Changing an antibody Fv against a mycobacterial monooxygenase

The target is antibiotic biosynthesis monooxygenase from Mycobacterium: MTVTVTLELRFKPEEVAAGRELMGRTLEVTRAFEGNVRTYTLVDADDEAHWLIYEIWESVEADDAYRAFRAGEGKVTQLPPLLAAPPVKTRYVDSDI

The starting Fv, numbered sequentially along its heavy (H:) and light (L:) chains, is: VH: QVQLQQSDAELVKPGASVKISCKASGYTLIYHLMHWVKQKPEQGLEWIGYILAAKGKAKYNEKFKGKATLTADKSSSTAYMQLNSLTSEDSAVYFCKMEDTEYWGQGTTLTVSS VL: DIVMTQSQKFMSTSLGNRVSVTCKASQNVYKALAWFQQKPGQSPKTLIYSASYRYSGVPDRFTGSGSGTDFTLTINNVQSEDLAEYFCQQDLNLPITFGGGTKLEIK

Backbone model:
């Protein structure tokens, strides 16, 4: 059963350009990771520093494996310094409505 | 623990090709961006490109398009850089480097001599 | 391409001193700047990422500062093992580009 994950990013305003370049390379890996169905990069129309990464994974297990990778060997050490606040991750399942 | 082990030094003639390897040990290579860098004495460092082994997708510095070809073998956790049509200007030390880490390969010295 | 300039090619100092290695970018790179050390005959080792953050295991006598176009690597209390060449690197835009290096000699 697929799951949807959102990752809310709030960049420091002065770091948006660096964040854009870093996320471009980071998300190449995300889209290639086993079980990633699709990943959209969304930018708040009123705030270029406010992003939402919208991810669809084949299963909870696929998402869990990806998060374990990013917590370990795949850690994006360059990302936290660019952020004004910690990322907010939320996982959703489909509704019957 | 990640270790990047590169192939041995090469001495080649002008016009030949060479393929330099970089083997990653530890976790998986396929989900990391592997960069390649050229270092010449007194000229510093030049970025050649990177490869994502999971997709076989590479990006290149425009200066090295046609000179360098980046590939990877998922099963052996090895990235490769092939250099074509070698000239004396290609004599350098070449490094692999894993994106967003402190890990560099030990370097591979290429000498192109006539 | 973004040109990275290290105006001092050579620097000489004594044990215990403080030295500063500078790096200038041809355009704003924000904080997308790394510093790495290369000891004679060895591969590089990255010390600083994002202008001012040390990788694990890097002594706290190494500090990075700056943003935009002007960056500094400061080495406090210089030790004999700090004999090396120091390079800056920007990764804001492809192609990634490097400074020309600053060789530190210790008397």
């Amino acid at each position: 059963m697929t799951v949807t994950v959102t990752l809310e990013l709030r960049f420091k305003p002065e770091e948006v350009a660096a964040g854009r370049e870093l996320m471009g390379r980071t998300l190449e890996v995300t889209r290639a990771f086993e079980g990633n169905v699709r990943t959209y990069t969304l930018v708040d129309a009123d705030d270029e520093a406010h992003w939402l990464i919208y991810e669809i994974w084949e299963s909870v297990e696929a998402d869990d494996a990806y998060r374990a990778f990013r917590a370990g060997e795949g850690k994006v050490t360059q990302l936290p310094p660019l952020l004004a606040a910690p990322p907010v991750k939320t996982r959703y399942v489909d509704s019957d409505i | 623990q990640v270790q990047l082990q590169q192939s041995d030094a090469e001495l080649v003639k002008p016009g030949a090709s060479v393929k330099i390897s970089c083997k990653a040990s530890g976790y998986t290579l396929i989900y990391h961006l592997m960069h390649w860098v050229k270092q010449k004495p007194e000229q510093g460092l030049e970025w050649i490109g990177y490869i994502l082994a999971a997709k076989g997708k590479a990006k290149y510095n425009e200066k090295f398009k046609g000179k360098a070809t980046l590939t990877a073998d998922k099963s052996s956790s090895t990235a490769y850089m092939q250099l074509n049509s070698l000239t004396s200007e290609d004599s350098a030390v070449y490094f692999c480097k894993m994106e967003d880490t402190e890990y560099w390969g030990q370097g591979t010295t290429l000498t192109v001599s006539s | 391409d973004i040109v990275m300039t290290q105006s001092q090619k050579f620097m000489s100092t004594s044990l215990g001193n403080r030295v500063s290695v500078t790096c200038k970018a041809s355009q704003n790179v924000y904080k997308a700047l790394a510093w790495f050390q290369q000891k004679p005959g060895q591969s590089p080792k990255t010390l600083i990422y994002s202008a001012s953050y040390r990788y694990s295991g890097v002594p706290d006598r190494f500090t990075g500062s700056g943003s935009g176009t002007d960056f500094t690597l400061t080495i406090n209390n210089v030790q004999s093992e700090d004999l090396a060449e120091y390079f800056c690197q920007q990764d804001l835009n492809l192609p990634i580009t490097f400074g020309g290096g600053t060789k530190l000699e210790i008397k």

All structures and binding effects here are computed predictions, not measurements.

1. Q: Would the H:Y31V variant outcompete the starting design, our first reference? A: No, it would plausibly lose by a wide margin. In CDR-H1, H:Tyr31 rests against the target's Phe33 and Phe69 and hydrogen-bonds to the backbone of Glu34. The valine variant cannot be placed reliably on the target, perhaps because this short side chain offers neither a ring nor a hydroxyl.

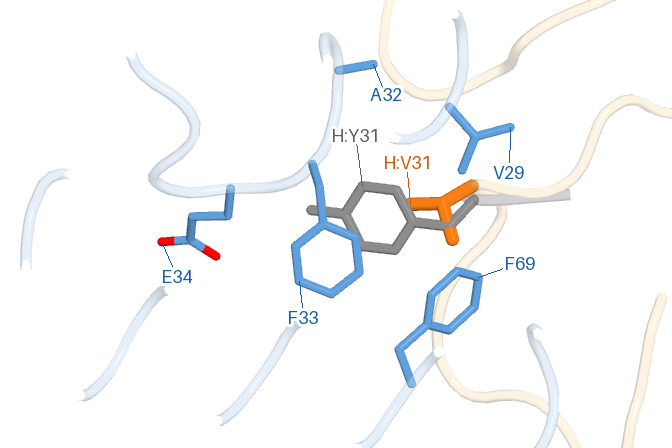
H:Y31V near Phe33, Glu34 and Phe69, with the old side chain gray, the new one orange and target residues blue. These views use one predicted model apiece and draw its polar contacts as dashes; the discussion ignores those that don't recur across predictions.

2. Q: Would ordering H:Y50K with L:D91S give me a better binder? A: No, a worse one is predicted. H:Tyr50 in CDR-H2 lies against the target's Arg25 and Glu28, hydrogen-bonding to the latter; lysine offers only a salt bridge to Glu28. In CDR-L3, L:Asp91 pairs with Arg25 and hydrogen-bonds to Gln78, whereas serine merely grazes Glu21 and Arg25. H:Asp100 picks up both bonds, but other heavy-chain contacts lapse. Either change could be responsible.

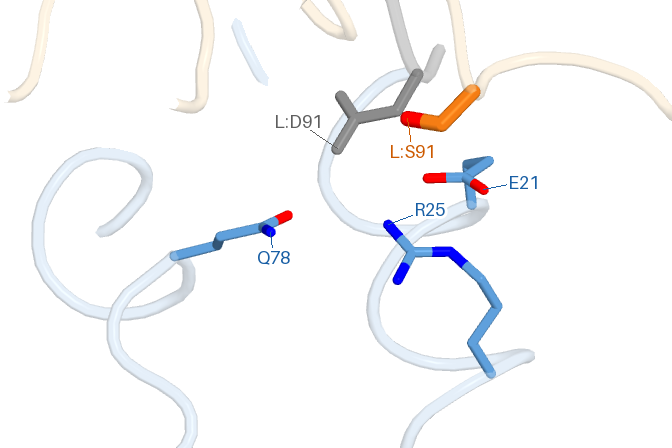
L:D91S with the target's Glu21, Arg25 and Gln78.

3. Q: What does H:Y31R do to the interaction? A: It is predicted to loosen it. Arginine still reaches both target phenylalanines, but trades the backbone hydrogen bond for a salt bridge with Glu34. An ion pair apparently cannot replace tyrosine's ring and hydroxyl here.

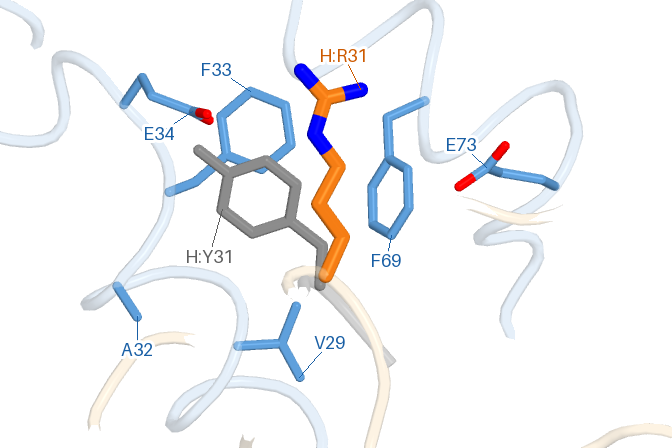
H:Y31R with the target's Phe33, Glu34 and Phe69.

4. Q: Would H:A54W outcompete the reference? A: No, it would plausibly fall far behind. H:Ala54 in CDR-H2 just brushes the target's Ala32, and with tryptophan no dependable binding arrangement emerges. The large ring may lack room.

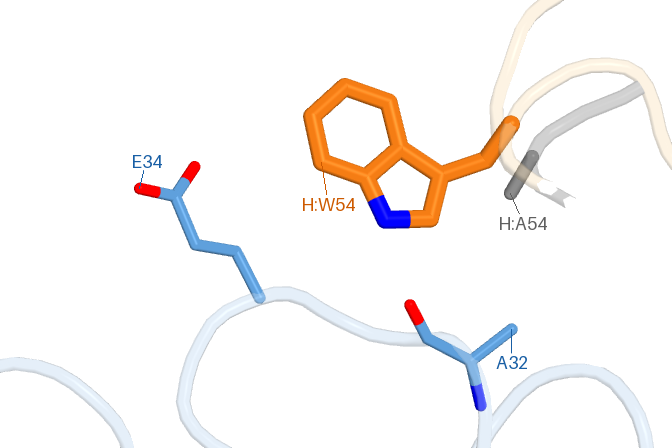
H:A54W with the target's Ala32 and Glu34.

5. Q: Would ordering L:A32L improve on what I have? A: Yes, a better binder is predicted. L:Ala32 in CDR-L1 makes no lasting contact, while leucine reaches the target's Ala18 and Gln78. L:Tyr30 also settles against Ala18, and the L:Leu92 backbone bonds to Arg25. Filling this space with a nonpolar side chain seems to outweigh losing two salt bridges, H:Lys59 to Glu28 and L:Asp91 to Arg25. This variant becomes the reference.

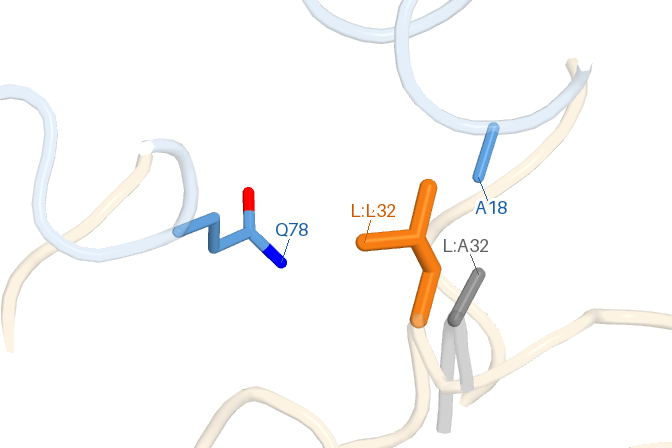
L:A32L with the target's Ala18 and Gln78.

6. Q: How does L:Y49R affect the interaction? A: It loosens it greatly in the prediction. The framework residue L:Tyr49 leans on the target's Thr77; arginine instead contacts and hydrogen-bonds to Gln78. Meanwhile H:Asp100 in CDR-H3 loses its contact with Val76 and its hydrogen bonds to Thr77. The tyrosine may help hold this target loop where the heavy chain can grip it.

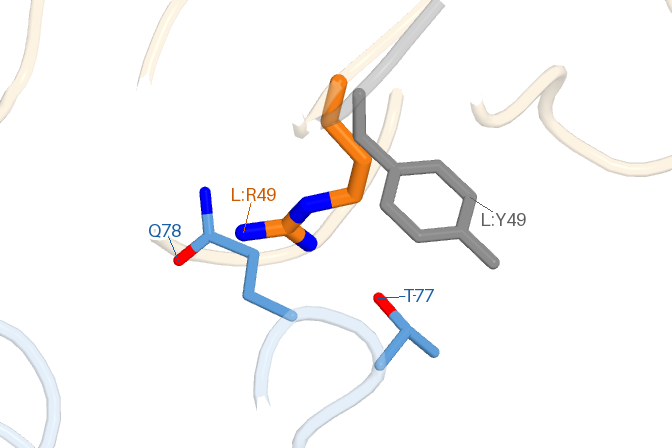
L:Y49R with the target's Thr77 and Gln78.

7. Q: Would L:K31S beat the reference for the target? A: Yes, plausibly it would. Despite their opposite charges, L:Lys31 in CDR-L1 hardly meets the target's Glu15, whereas serine hydrogen-bonds to it. Neighboring L:Leu32 gains contact with Leu82, though the L:Leu92 backbone bond to Arg25 goes. A short hydrogen-bond donor seems to fit better than a long, flexible cation. The reference now carries L:K31S and L:A32L.

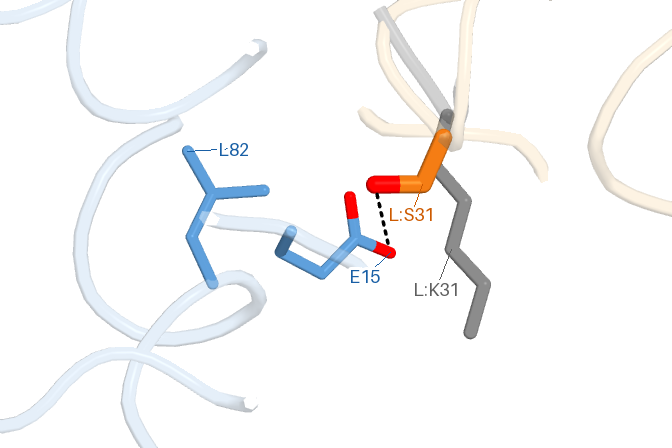
L:K31S with the target's Glu15 and Leu82.

8. Q: Would I get a better binder by ordering H:L52M? A: No, a much worse one is expected. H:Leu52 in CDR-H2 sits against Glu28 and Val29 on a target helix. Methionine keeps Glu28 but exchanges Val29 for Ala32. Branched leucine may fit the valine more snugly, though this small shift hardly explains so large a drop.

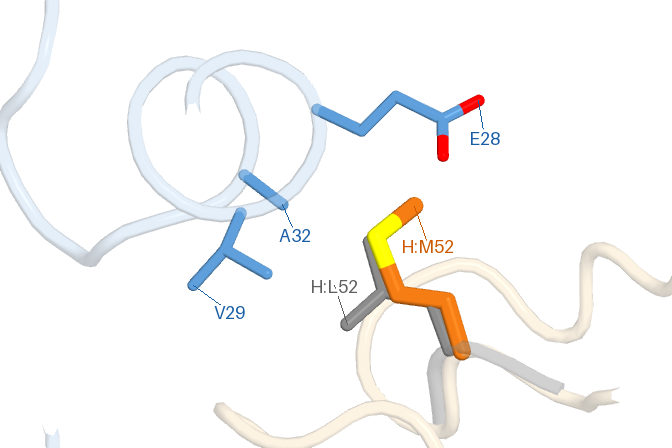
H:L52M with the target's Glu28, Val29 and Ala32.

9. Q: What does L:S50Q do to the interaction? A: It is predicted to loosen it sharply. L:Ser50 in CDR-L2 touches the target's Pro81. Glutamine keeps that contact and adds Gln78, hydrogen-bonding to its backbone. However, L:Leu32 loses Leu82, L:Leu92 loses Ala18, and L:Asp91 loses its bond to Gln78. The longer side chain may push its neighbors off the target.

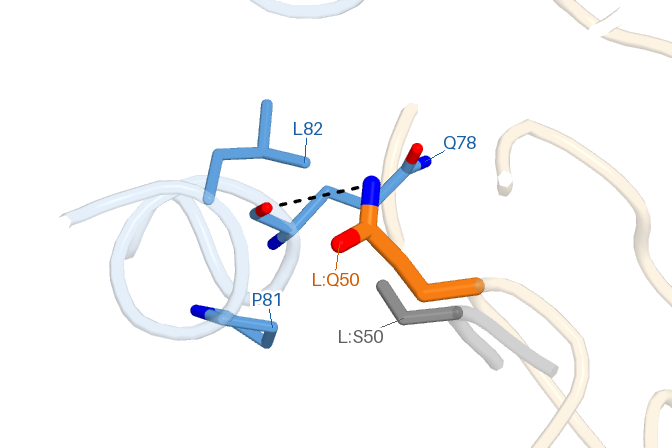
L:S50Q with the target's Gln78, Pro81 and Leu82.

10. Q: Would the H:Y31F variant outcompete the reference? A: No, it would plausibly lose heavily. The ring still meets the target's Phe33 and Phe69, but the hydrogen bond to the Glu34 backbone disappears. Since only the hydroxyl is removed, that bond probably matters a great deal.

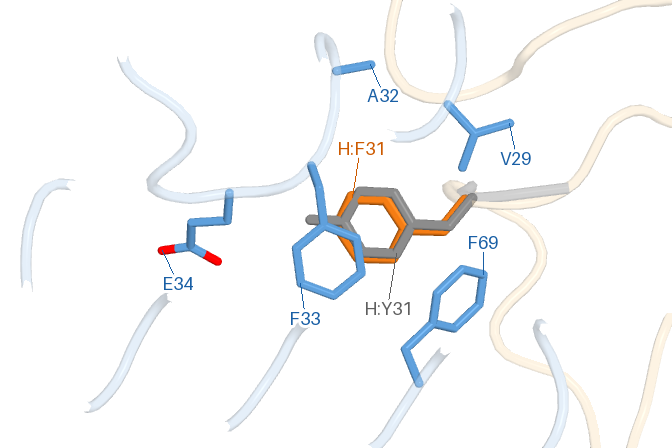
H:Y31F with the target's Phe33, Glu34 and Phe69.

11. Q: Would ordering H:A58T with L:L92F give me a better binder? A: Yes, according to the prediction. Neither alanine nor threonine at H:58 in CDR-H2 holds a contact with the target. In CDR-L3, L:Phe92 keeps leucine's contacts with the target's Ala18 and Glu21 and adds Ala17. H:Lys57 also reaches Glu28, and L:Asp91 regains its Arg25 salt bridge. A broad ring could suit the flat surface of two alanines, but neither change is tested alone. Both enter the reference.

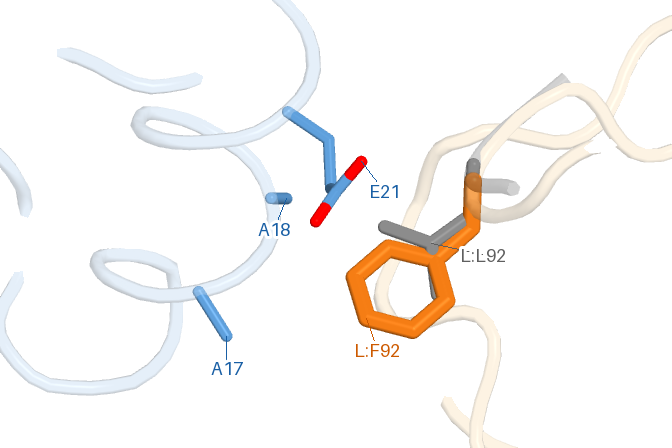
L:L92F with the target's Ala17, Ala18 and Glu21.

12. Q: What do H:A54L and L:S31N together do to the interaction? A: They loosen it greatly, as modelled. H:Leu54 meets the target's Ala32 more fully than alanine does, but L:Asn31 gives up serine's bond to Glu15 and only skims Glu15, Pro81 and Leu82. H:Tyr31 loses its Glu34 bond, H:Leu33 loses Val29, and L:Leu32 loses Leu82. Extra bulk at either site could be unseating the binder.

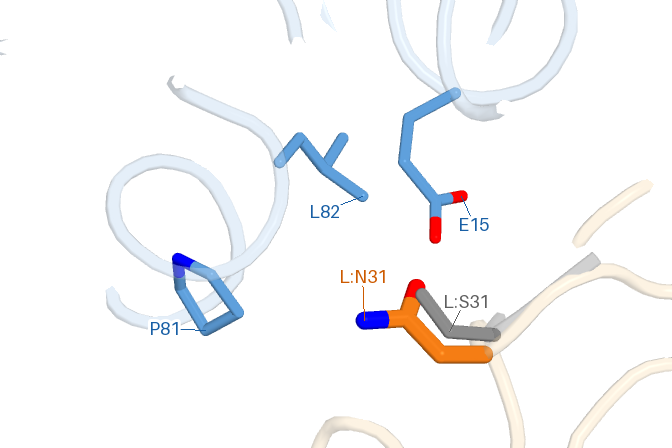
L:S31N with the target's Glu15, Pro81 and Leu82.

13. Q: Would a variant with L:S31D and L:L32Q outcompete the reference? A: No, it would plausibly trail far behind. L:Asp31 replaces the hydrogen bond to the target's Glu15 with a nearby like charge. L:Gln32 keeps Ala18 but loses Leu82, and the L:Asp91 backbone lets go of Arg25. Repulsion and lost nonpolar contact may both contribute, in unknown shares.

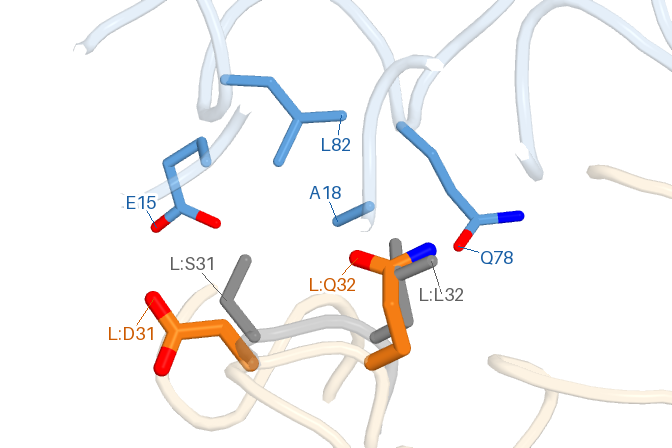
L:S31D and L:L32Q with the target's Glu15, Ala18, Gln78 and Leu82.

14. Q: Would ordering H:Y31F on the current reference give me a better binder? A: No, a worse one is predicted, though the gap is smaller than in variant 10. Phenylalanine now touches the target's Ala32 as well as Phe33 and Phe69, yet again lacks the Glu34 backbone bond. The extra contact apparently cannot make up for the hydroxyl.

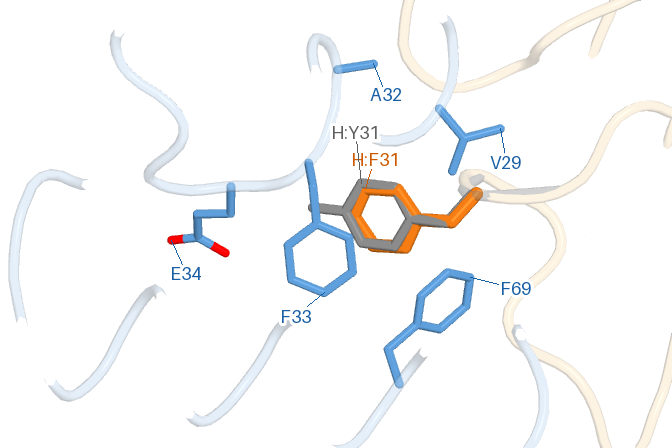
H:Y31F with the target's Ala32, Phe33, Glu34 and Phe69.

15. Q: What does L:N93L do to the interaction? A: Nothing notable; it is predicted to hold. L:Asn93 in CDR-L3 has no persistent contact, while leucine touches the target's Glu21, and H:Asp100 gains a bond to the Gln78 backbone. A nonpolar side chain probably gains little beside a charged one. The reference keeps asparagine.

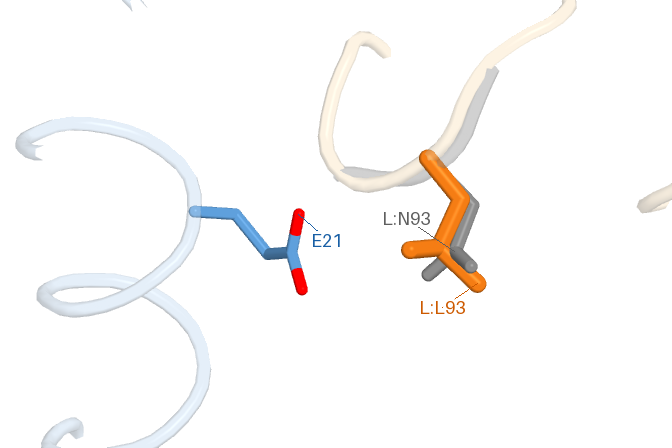
L:N93L with the target's Glu21.

16. Q: Would L:D91P outcompete the reference? A: Plausibly not; they look evenly matched. Proline keeps the backbone hydrogen bond to the target's Arg25 but gives up aspartate's salt bridge to it and hydrogen bond to Gln78. New contacts may compensate: H:Asp100 meets Gln78 and bonds to its backbone, and the L:Ser31 backbone bonds to Glu15. The reference keeps aspartate.

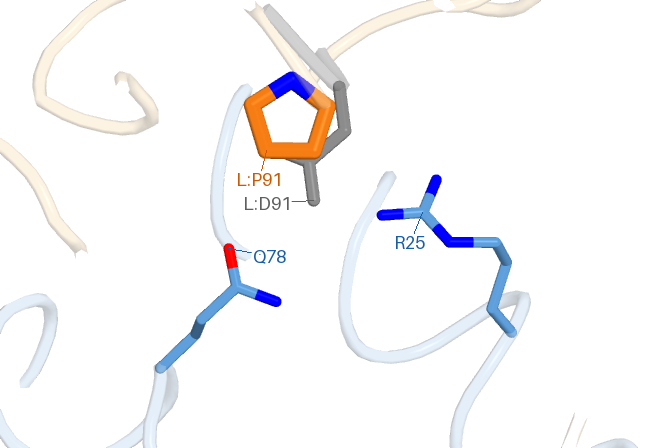
L:D91P with the target's Arg25 and Gln78.

The best design is variant 11, carrying H:A58T, L:K31S, L:A32L and L:L92F. It is predicted to bind far better than the start, with a confidently modelled interface.

Its sequence is: VH: QVQLQQSDAELVKPGASVKISCKASGYTLIYHLMHWVKQKPEQGLEWIGYILAAKGKTKYNEKFKGKATLTADKSSSTAYMQLNSLTSEDSAVYFCKMEDTEYWGQGTTLTVSS VL: DIVMTQSQKFMSTSLGNRVSVTCKASQNVYSLLAWFQQKPGQSPKTLIYSASYRYSGVPDRFTGSGSGTDFTLTINNVQSEDLAEYFCQQDFNLPITFGGGTKLEIK

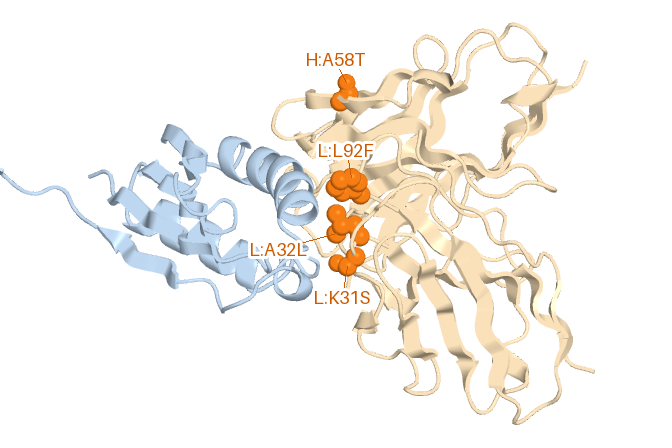
The final complex, with the target pale blue, the binder pale orange and side chains that differ from the start as orange spheres.

So what does this target want from a binder? In the heavy chain, the predictions favor tyrosine at H:31, its ring against the target's Phe33 and Phe69 and its hydroxyl available to the Glu34 backbone. They also favor leucine at H:52 against Val29 and a small residue at H:54. The modelled interface further includes polar partners that are never varied alone: H:Thr28 and H:His32 for Glu73, H:Tyr50 and H:Lys57 for Glu28, H:Glu99 for Arg25, and H:Asp100 for Thr77.

In the light chain, they favor a short hydrogen-bond donor at L:31 for Glu15, leucine at L:32 against Ala18 and Leu82, tyrosine at L:49 beside Thr77, and a small side chain at L:50 by Pro81. Phenylalanine at L:92 suits Ala17, Ala18 and Glu21, although its benefit is seen only alongside H:A58T. L:91 tolerates proline, and L:93 tolerates leucine.

The predictions argue against removing the H:Tyr31 hydroxyl, adding bulk at H:54 or L:50, and combining an acid at L:31 with a polar residue at L:32. Above all, they disfavor gaining one new bond at the cost of the fit around it.